# Fitting a nanobody to a SnoaL-like protein

A surface that mixes greasy side chains with charged and polar ones poses an awkward chemical problem: a binder must cover the former without stranding the latter away from water. Here the surface belonged to a SnoaL-like domain-containing protein, and the binder was a nanobody. Nothing was tested at the bench, so all structures and binding effects are predictions.

Target sequence: MSLYAKIKAAEDSRDVDAYLACLHDDFVFVRHQSGTEVTKAEWAPTVTAMMESSALEISKQRCLYENDDIMIEHQFMKFADGTSEAVLVVNHIKDGKIIRVETGATPIK

Starting nanobody: QVQLVESGGGLVQPGRSLRLSCAASGYTVSENGDAWYRQAPGKQRELVASISRKGTIIYADSVKGRFTISRDNGKNTVYLQMNSLKPEDTAVYYCNVLITDYWGQGTQVTVSS

Predicted starting complex, target first:
């Protein structure tokens, strides 16, 4: 099963532990506006929040590319306040796990 | 627009307590979940506590048993009760909205004898 398929399965089942198991111990999430890095432990609250959200909608999620080093996704996100974004997600892979995430997001009117 | 305003910081002696408040506008508290982070000079910003929409709470090991996160939906406010304060707790404390990643301006907490 590809890493994309594992991530999607965890998201579809809202399984926080399965999702976090796909992340490398040295995982960082890069905040696109500031360039600051968020560690795996610091990211876990957001993962929990996303898995528990009834108002967050992810649509048209697709894997644009995947090999052993990188996995790229594109998706649309609609948030509880009614705003939406088109989101490009670049996942860097090490030892079969995501070690770094960078995103680009475009607001949709 | 989402705005988060932290208050309740200050200078206190070790062993004392402070209660931080984060008043939200343009956002309903608990909708995405909320967190407190802190950053001491020369250090990376770190998670202190978070509370999800369904009430799942995460604490940093360094504050377990001393700090309590809570929220009051009627006041649209998230709180951090900080008991038994230590000099190591000295930092700027930031309120954060999970998922959408909005931040307040921060409030300074200084613990010194």
């Amino acid at each position: 099963m590809s890493l994309y398929a594992k991530i999607k399965a965890a998201e579809d089942s809202r399984d926080v532990d399965a999702y976090l198991a796909c992340l490398h111990d040295d995982f960082v999430f890069v905040r696109h506006q500031s360039g600051t890095e968020v560690t795996k432990a610091e990211w876990a609250p957001t993962v929990t929040a996303m898995m528990e959200s009834s108002a967050l909608e992810i649509s048209k999620q697709r894997c644009l590319y995947e090999n052993d080093d990188i996995m790229i996704e594109h998706q649309f996100m609609k948030f509880a306040d009614g705003t939406s974004e088109a989101v490009l997600v670049v996942n860097h892979i090490k030892d079969g796990k995501i070690i770094r995430v960078e995103t680009g997001a475009t607001p949709i009117k | 627009q989402v705005q988060l305003v932290e208050s309740g910081g200050g200078l206190v002696q070790p062993g004392r307590s402070l209660r931080l408040s984060c008043a939200a506008s343009g956002y309903t508290v608990s909708e995405n979940g909320d967190a407190w982070y802190r950053q001491a000079p020369g250090k990376q910003r770190e998670l202190v506590a978070s509370i999800s929409r369904k009430g799942t709470i995460i604490y940093a090991d360094s504050v377990k048993g001393r700090f309590t996160i809570s929220r009051d939906n009627g006041k649209n406010t998230v709180y951090l009760q900080m008991n038994s304060l230590k000099p190591e707790d000295t930092a700027v404390y930031y309120c954060n909205v999970l998922i959408t990643d909005y931040w307040g301006q921060g409030t300074q907490v200084t613990v010194s004898s």

Residues are numbered sequentially along each chain, not by an antibody scheme. Substitutions always refer to the nanobody, and each variant was compared with the baseline, the best design up to that point.

## S52R/I99R

The starting design had no reliable binding mode, so S52 in CDR2 and I99 in CDR3 had no defined partners. Once both became arginine, the predicted interaction was undermined. The placement remained uncertain, leaving no contacts to explain why.

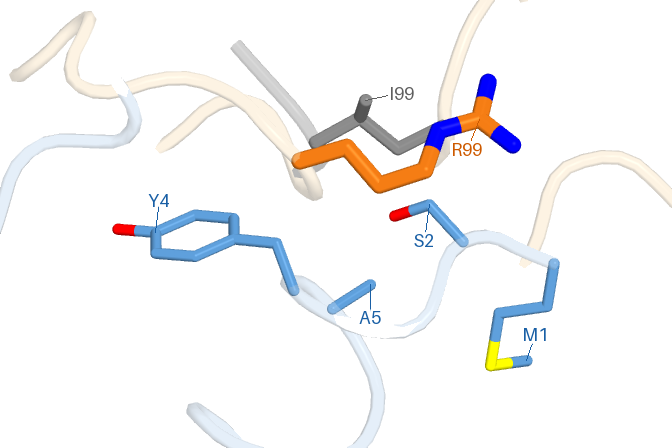
I99R near target M1, S2, Y4 and A5, with the old binder overlaid on the new pose (old side chain gray, new orange, target residues blue). Only one of the repeated predictions is pictured each time, with dashes for its possible hydrogen bonds; the text follows the consensus of the predictions, so the two can differ.

## N32R/K54R/I99R

These substitutions put an arginine in each CDR, again at positions without established contacts. Against the baseline, predicted binding was inferior, and the model still could not place the nanobody.

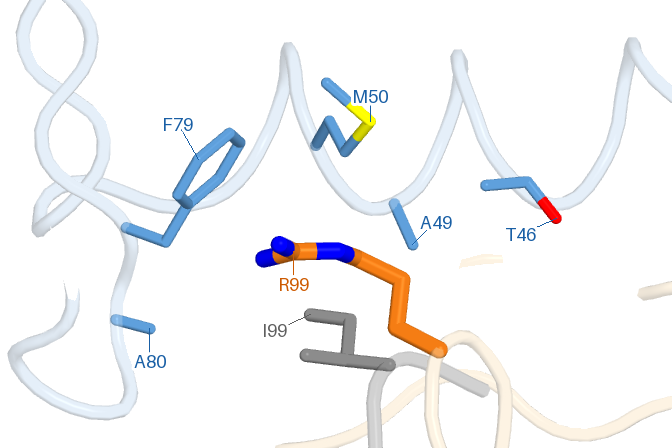
I99R near target T46, A49, M50 and F79, with the old binder overlaid on the new pose.

## I99R/D101N

This pair made CDR3 more positive, replacing residues with no known partners. The variant was predicted to be less able to bind, and no dependable pose emerged. I99R was common to these losses but was never tested alone.

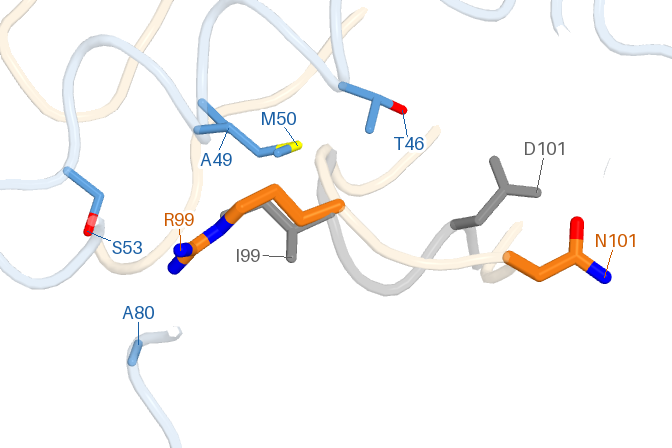
I99R/D101N near target T46, A49, M50 and S53, with the old binder overlaid on the new pose.

## R53E/T100R/D101N

R53 in CDR2 and T100 and D101 in CDR3 likewise had no assignable contacts. This variant showed greatly improved predicted binding and became the baseline.

A defined interface appeared. E53 lay against target S53 and S54, hydrogen bonding to the backbone and side chain of S54. R100 rested on target F79, formed salt bridges with D81 and E85, and hydrogen bonded to T83, while N101 touched target R31. A carboxylate suits a serine loop and arginine suits an acidic patch, so both plausibly helped, though their contributions were not separated.

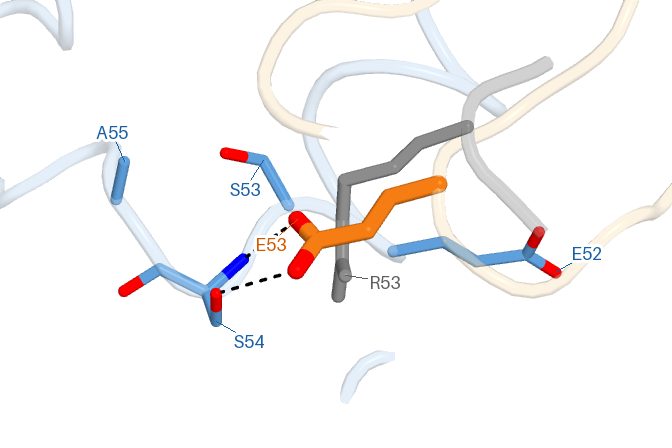
R53E beside target E52, S53, S54 and A55.

## E53L/R100P

E53 held the target's serine loop, and R100 its acidic patch. With leucine and proline there, the modelled nanobody engaged the target far less strongly and lost its defined pose. Neither replacement can form those side-chain hydrogen bonds or salt bridges, a likely cause.

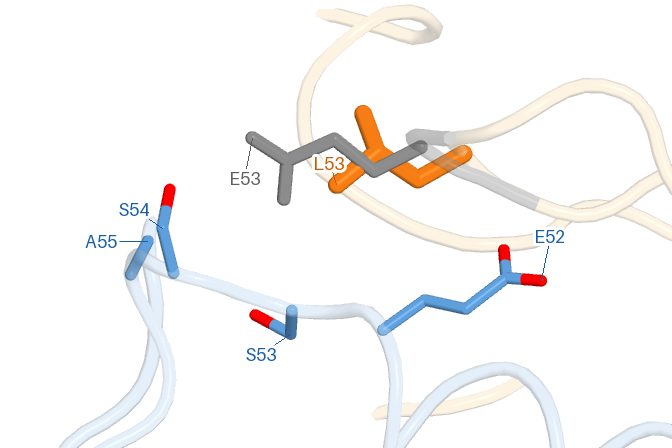
E53L beside target E52, S53, S54 and A55.

## E31L/S52R/L98Q

In CDR1, the backbone of E31 hydrogen bonded to target S53. The binder's S52 bonded to target E52, and L98 in CDR3 covered target P45 and A49. Once all three were replaced, the predicted interaction was severely undermined, and the pose became unreliable. Arginine may have crowded the target helix, or glutamine may have suited its nonpolar face poorly.

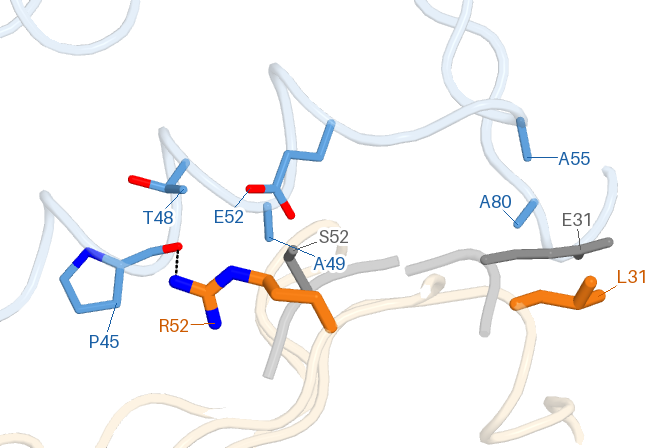
S52R/E31L near target T48, A49, E52 and A55.

## N101G/Y102I

At the end of CDR3, N101 touched target R31 and Y102 hydrogen bonded to target D81. Predicted binding for this variant was inferior to the baseline's. Neither new residue kept a steady contact, and a new hydrogen bond from framework Y37 to the backbone of target E42 apparently did not compensate.

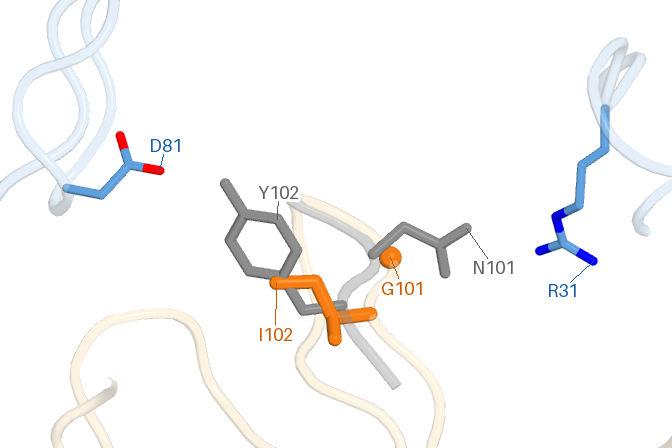
N101G/Y102I with target R31 and D81.

## E31V/S52A

E31 reached target S53 through a backbone hydrogen bond, while S52 touched and hydrogen bonded to target E52. The variant was predicted to be better able to bind and became the baseline.

V31 kept the backbone bond and added contact with target A55. A52 nestled against target T48 and E52, and the backbone of the binder's K54 gained a hydrogen bond to E52. Compact nonpolar groups may have fitted more snugly, and removing E31 may have eased repulsion from an acidic target.

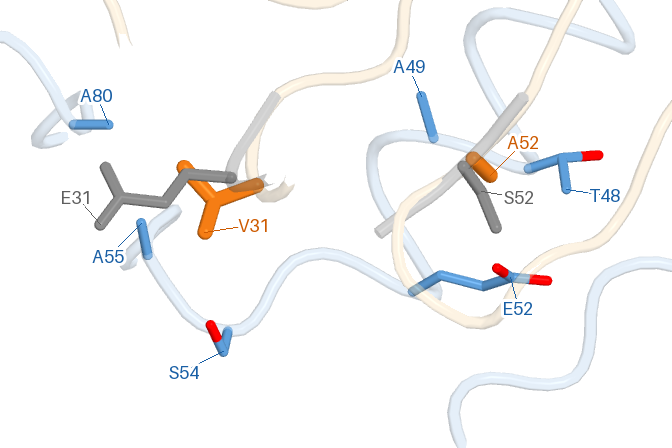
E31V/S52A among target T48, A49, E52 and A55.

## T28S/S50T

T28 in CDR1 had no lasting contact, and S50 in CDR2 sat against target P45. The variant showed essentially unchanged predicted binding and was not kept. S28 stayed out of the interface and T50 still met P45, consistent with conservative swaps.

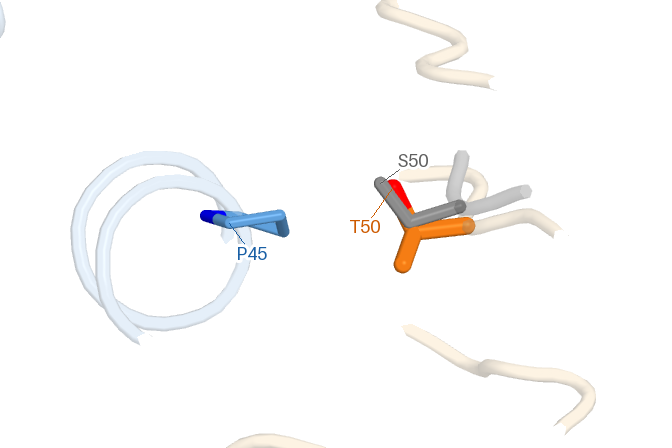
S50T beside target P45.

## V31A/I99F/N101F

V31 contacted target S53 and A55, I99 lay on target A49, M50 and F79, and N101 touched target R31. This variant was predicted to engage far less strongly than the baseline.

F99 additionally reached target T46 and L56, and F101 still met R31, but A31 lost the backbone bond and only grazed the target. The aromatic rings may have displaced CDR1, or alanine may have been too small. Wider contact did not guarantee a better fit.

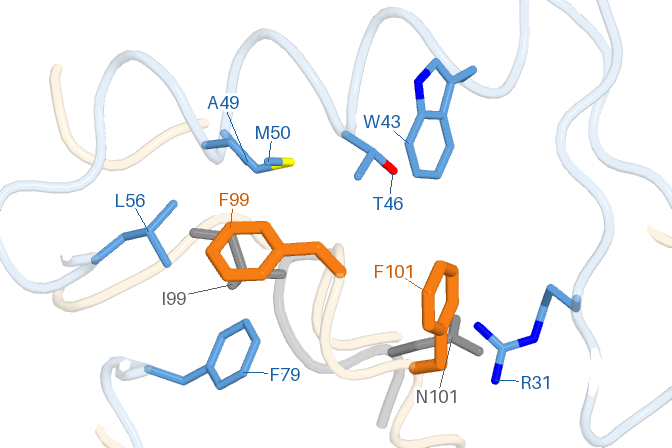
I99F/N101F among target R31, T46, A49, M50, L56 and F79.

## G33Y/T56N

G33 in CDR1 only brushed target A49, while T56 in CDR2 touched target T48 and hydrogen bonded to E52. With both replaced, the predicted interaction was badly undermined.

Y33 pressed against A49, but N56 scarcely reached E52. The binder also lost V31's backbone bond and A52's contacts, suggesting that tyrosine may have wedged the surfaces apart.

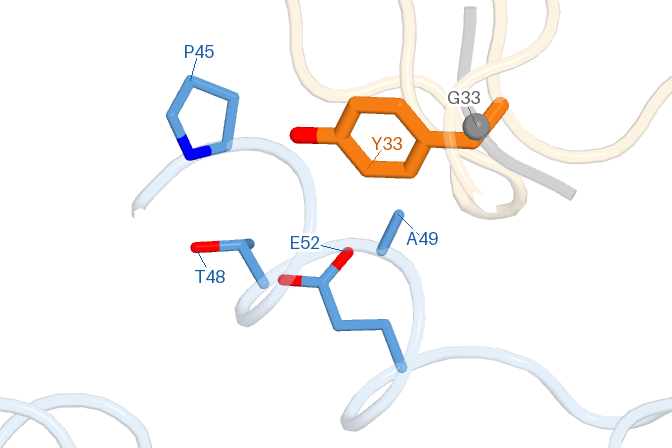
G33Y beside target P45, T48, A49 and E52.

## N32D/S50T

N32 in CDR1 skimmed target A49 and A80, and S50 rested on target P45. Set against the baseline, predicted binding was superior, and both substitutions were carried forward.

D32 only skimmed A49, and T50 stayed on P45. Elsewhere, Y27 gained target A80 and D81 and L98 gained target T46, while A52 lost target T48. Since S50T had appeared in a neutral variant, N32D may have helped by reshaping CDR1, but it was not tested alone.

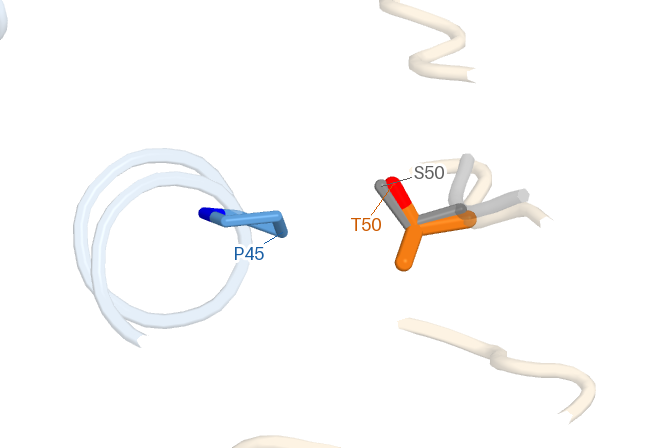
S50T against target P45.

## T50W/I99H

T50 met target P45, and I99 now lay among target A49, M50, L56 and F79. The variant was predicted to be much less able to bind and had no trustworthy pose. Tryptophan was possibly too large, and histidine too polar for that greasy patch.

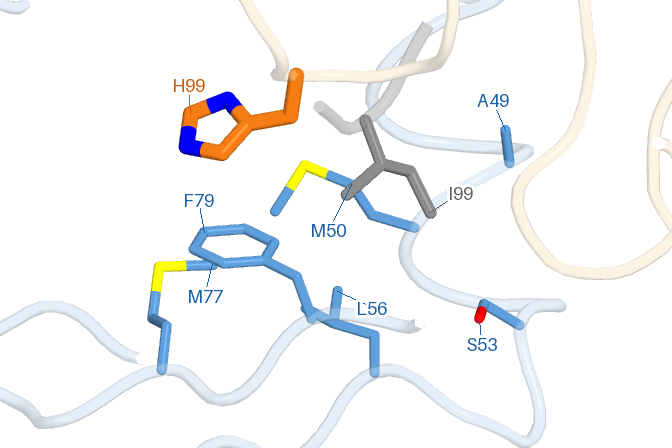
I99H among target A49, M50, L56 and F79.

## Y27N/E53R/L98A

Y27 covered target A80 and D81, E53 bonded to target S54, and L98 spanned target P45, T46 and A49. This variant showed sharply reduced predicted binding, with no settled placement. It shrank two packing side chains and removed the carboxylate at the serine loop, and any of these could have been responsible.

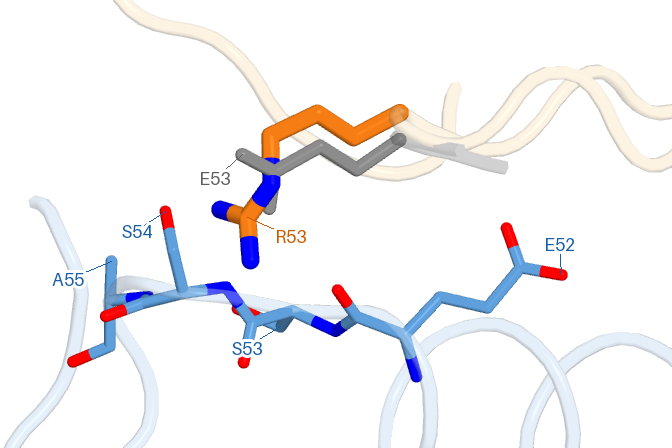
E53R near target E52, S53 and S54, with the variant overlaid on the earlier design's pose.

## T50H/T56N

T50 sat on target P45, while T56 touched target T48 and bonded to E52. The modelled variant engaged the target far less strongly.

H50 and N56 still met P45 and T48, but the bond to E52 vanished, as did the contacts of the binder's Y27 and I58. Both T56N variants lost that bond, suggesting a role for threonine's hydroxyl, though each also introduced a bulky ring.

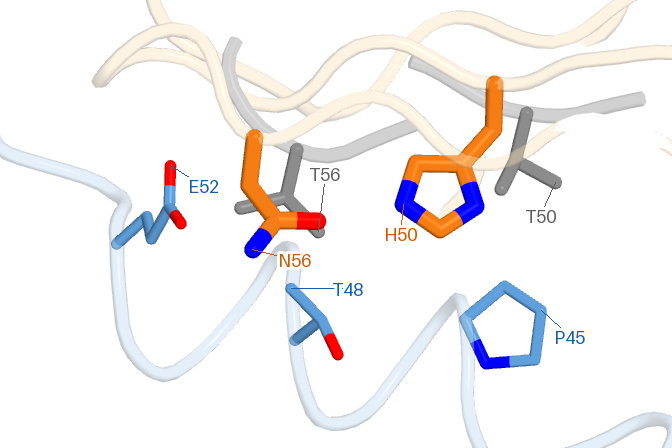
T56N/T50H beside target P45, T48 and E52.

## A52N/E53Q/R100Y

A52 touched target E52, E53 held the serine loop, and R100 paired with target D81 and E85. Once these substitutions were made, the predicted interaction was greatly undermined and the pose became uncertain. Tyrosine cannot form salt bridges, glutamine is a weaker hydrogen bond acceptor than glutamate, and asparagine may have been cramped.

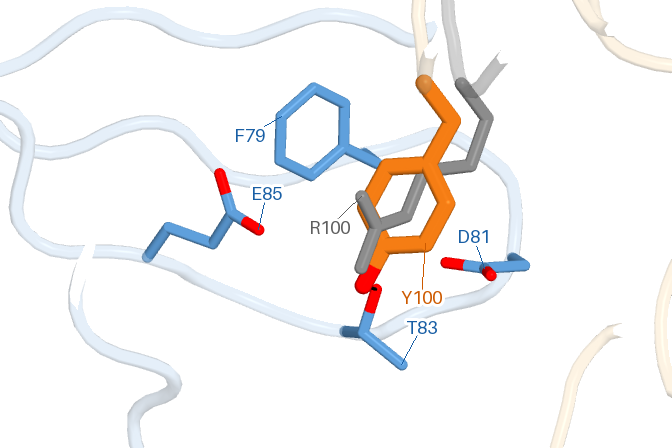
R100Y beside target F79, D81, T83 and E85.

## What this target wants

The best design combined E31V/N32D/S50T/S52A/R53E/T100R/D101N. It had a confidently modelled interface and far better predicted binding than the start.

Final nanobody: QVQLVESGGGLVQPGRSLRLSCAASGYTVSVDGDAWYRQAPGKQRELVATIAEKGTIIYADSVKGRFTISRDNGKNTVYLQMNSLKPEDTAVYYCNVLIRNYWGQGTQVTVSS

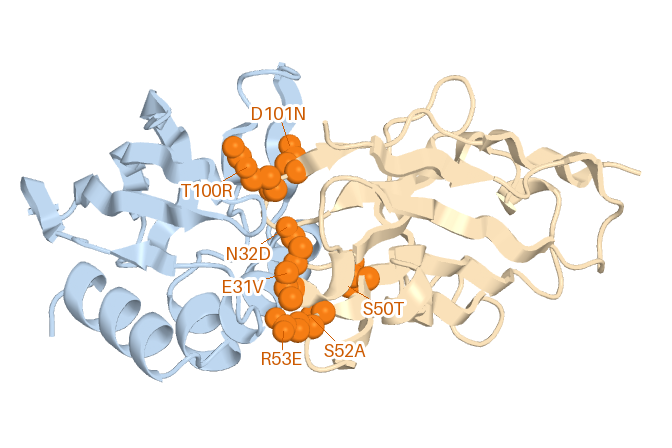
The final complex, with the target pale blue, the binder pale orange and side chains that differ from the start as orange spheres.

The predictions favor two polar anchors on the binder: glutamate at 53 for the target's serine loop, and arginine at 100 for target D81, T83 and E85. Between them, they favor aliphatic L98 and I99 over the nonpolar surface running from target P45 to F79.

Along the target helix, small binder residues fared best: glycine at 33, serine or threonine at 50, alanine at 52, and threonine at 56 to bond with target E52. Binder L47 and I58 flanked target P45, V31 met target S53 and A55, and Y27 and Y102 reached target D81.

Because substitutions always came in groups, these preferences are inferences. They argue against bulky side chains at binder positions 33, 50 and 52, against basic or aromatic replacements at 99, and against giving up either charged anchor.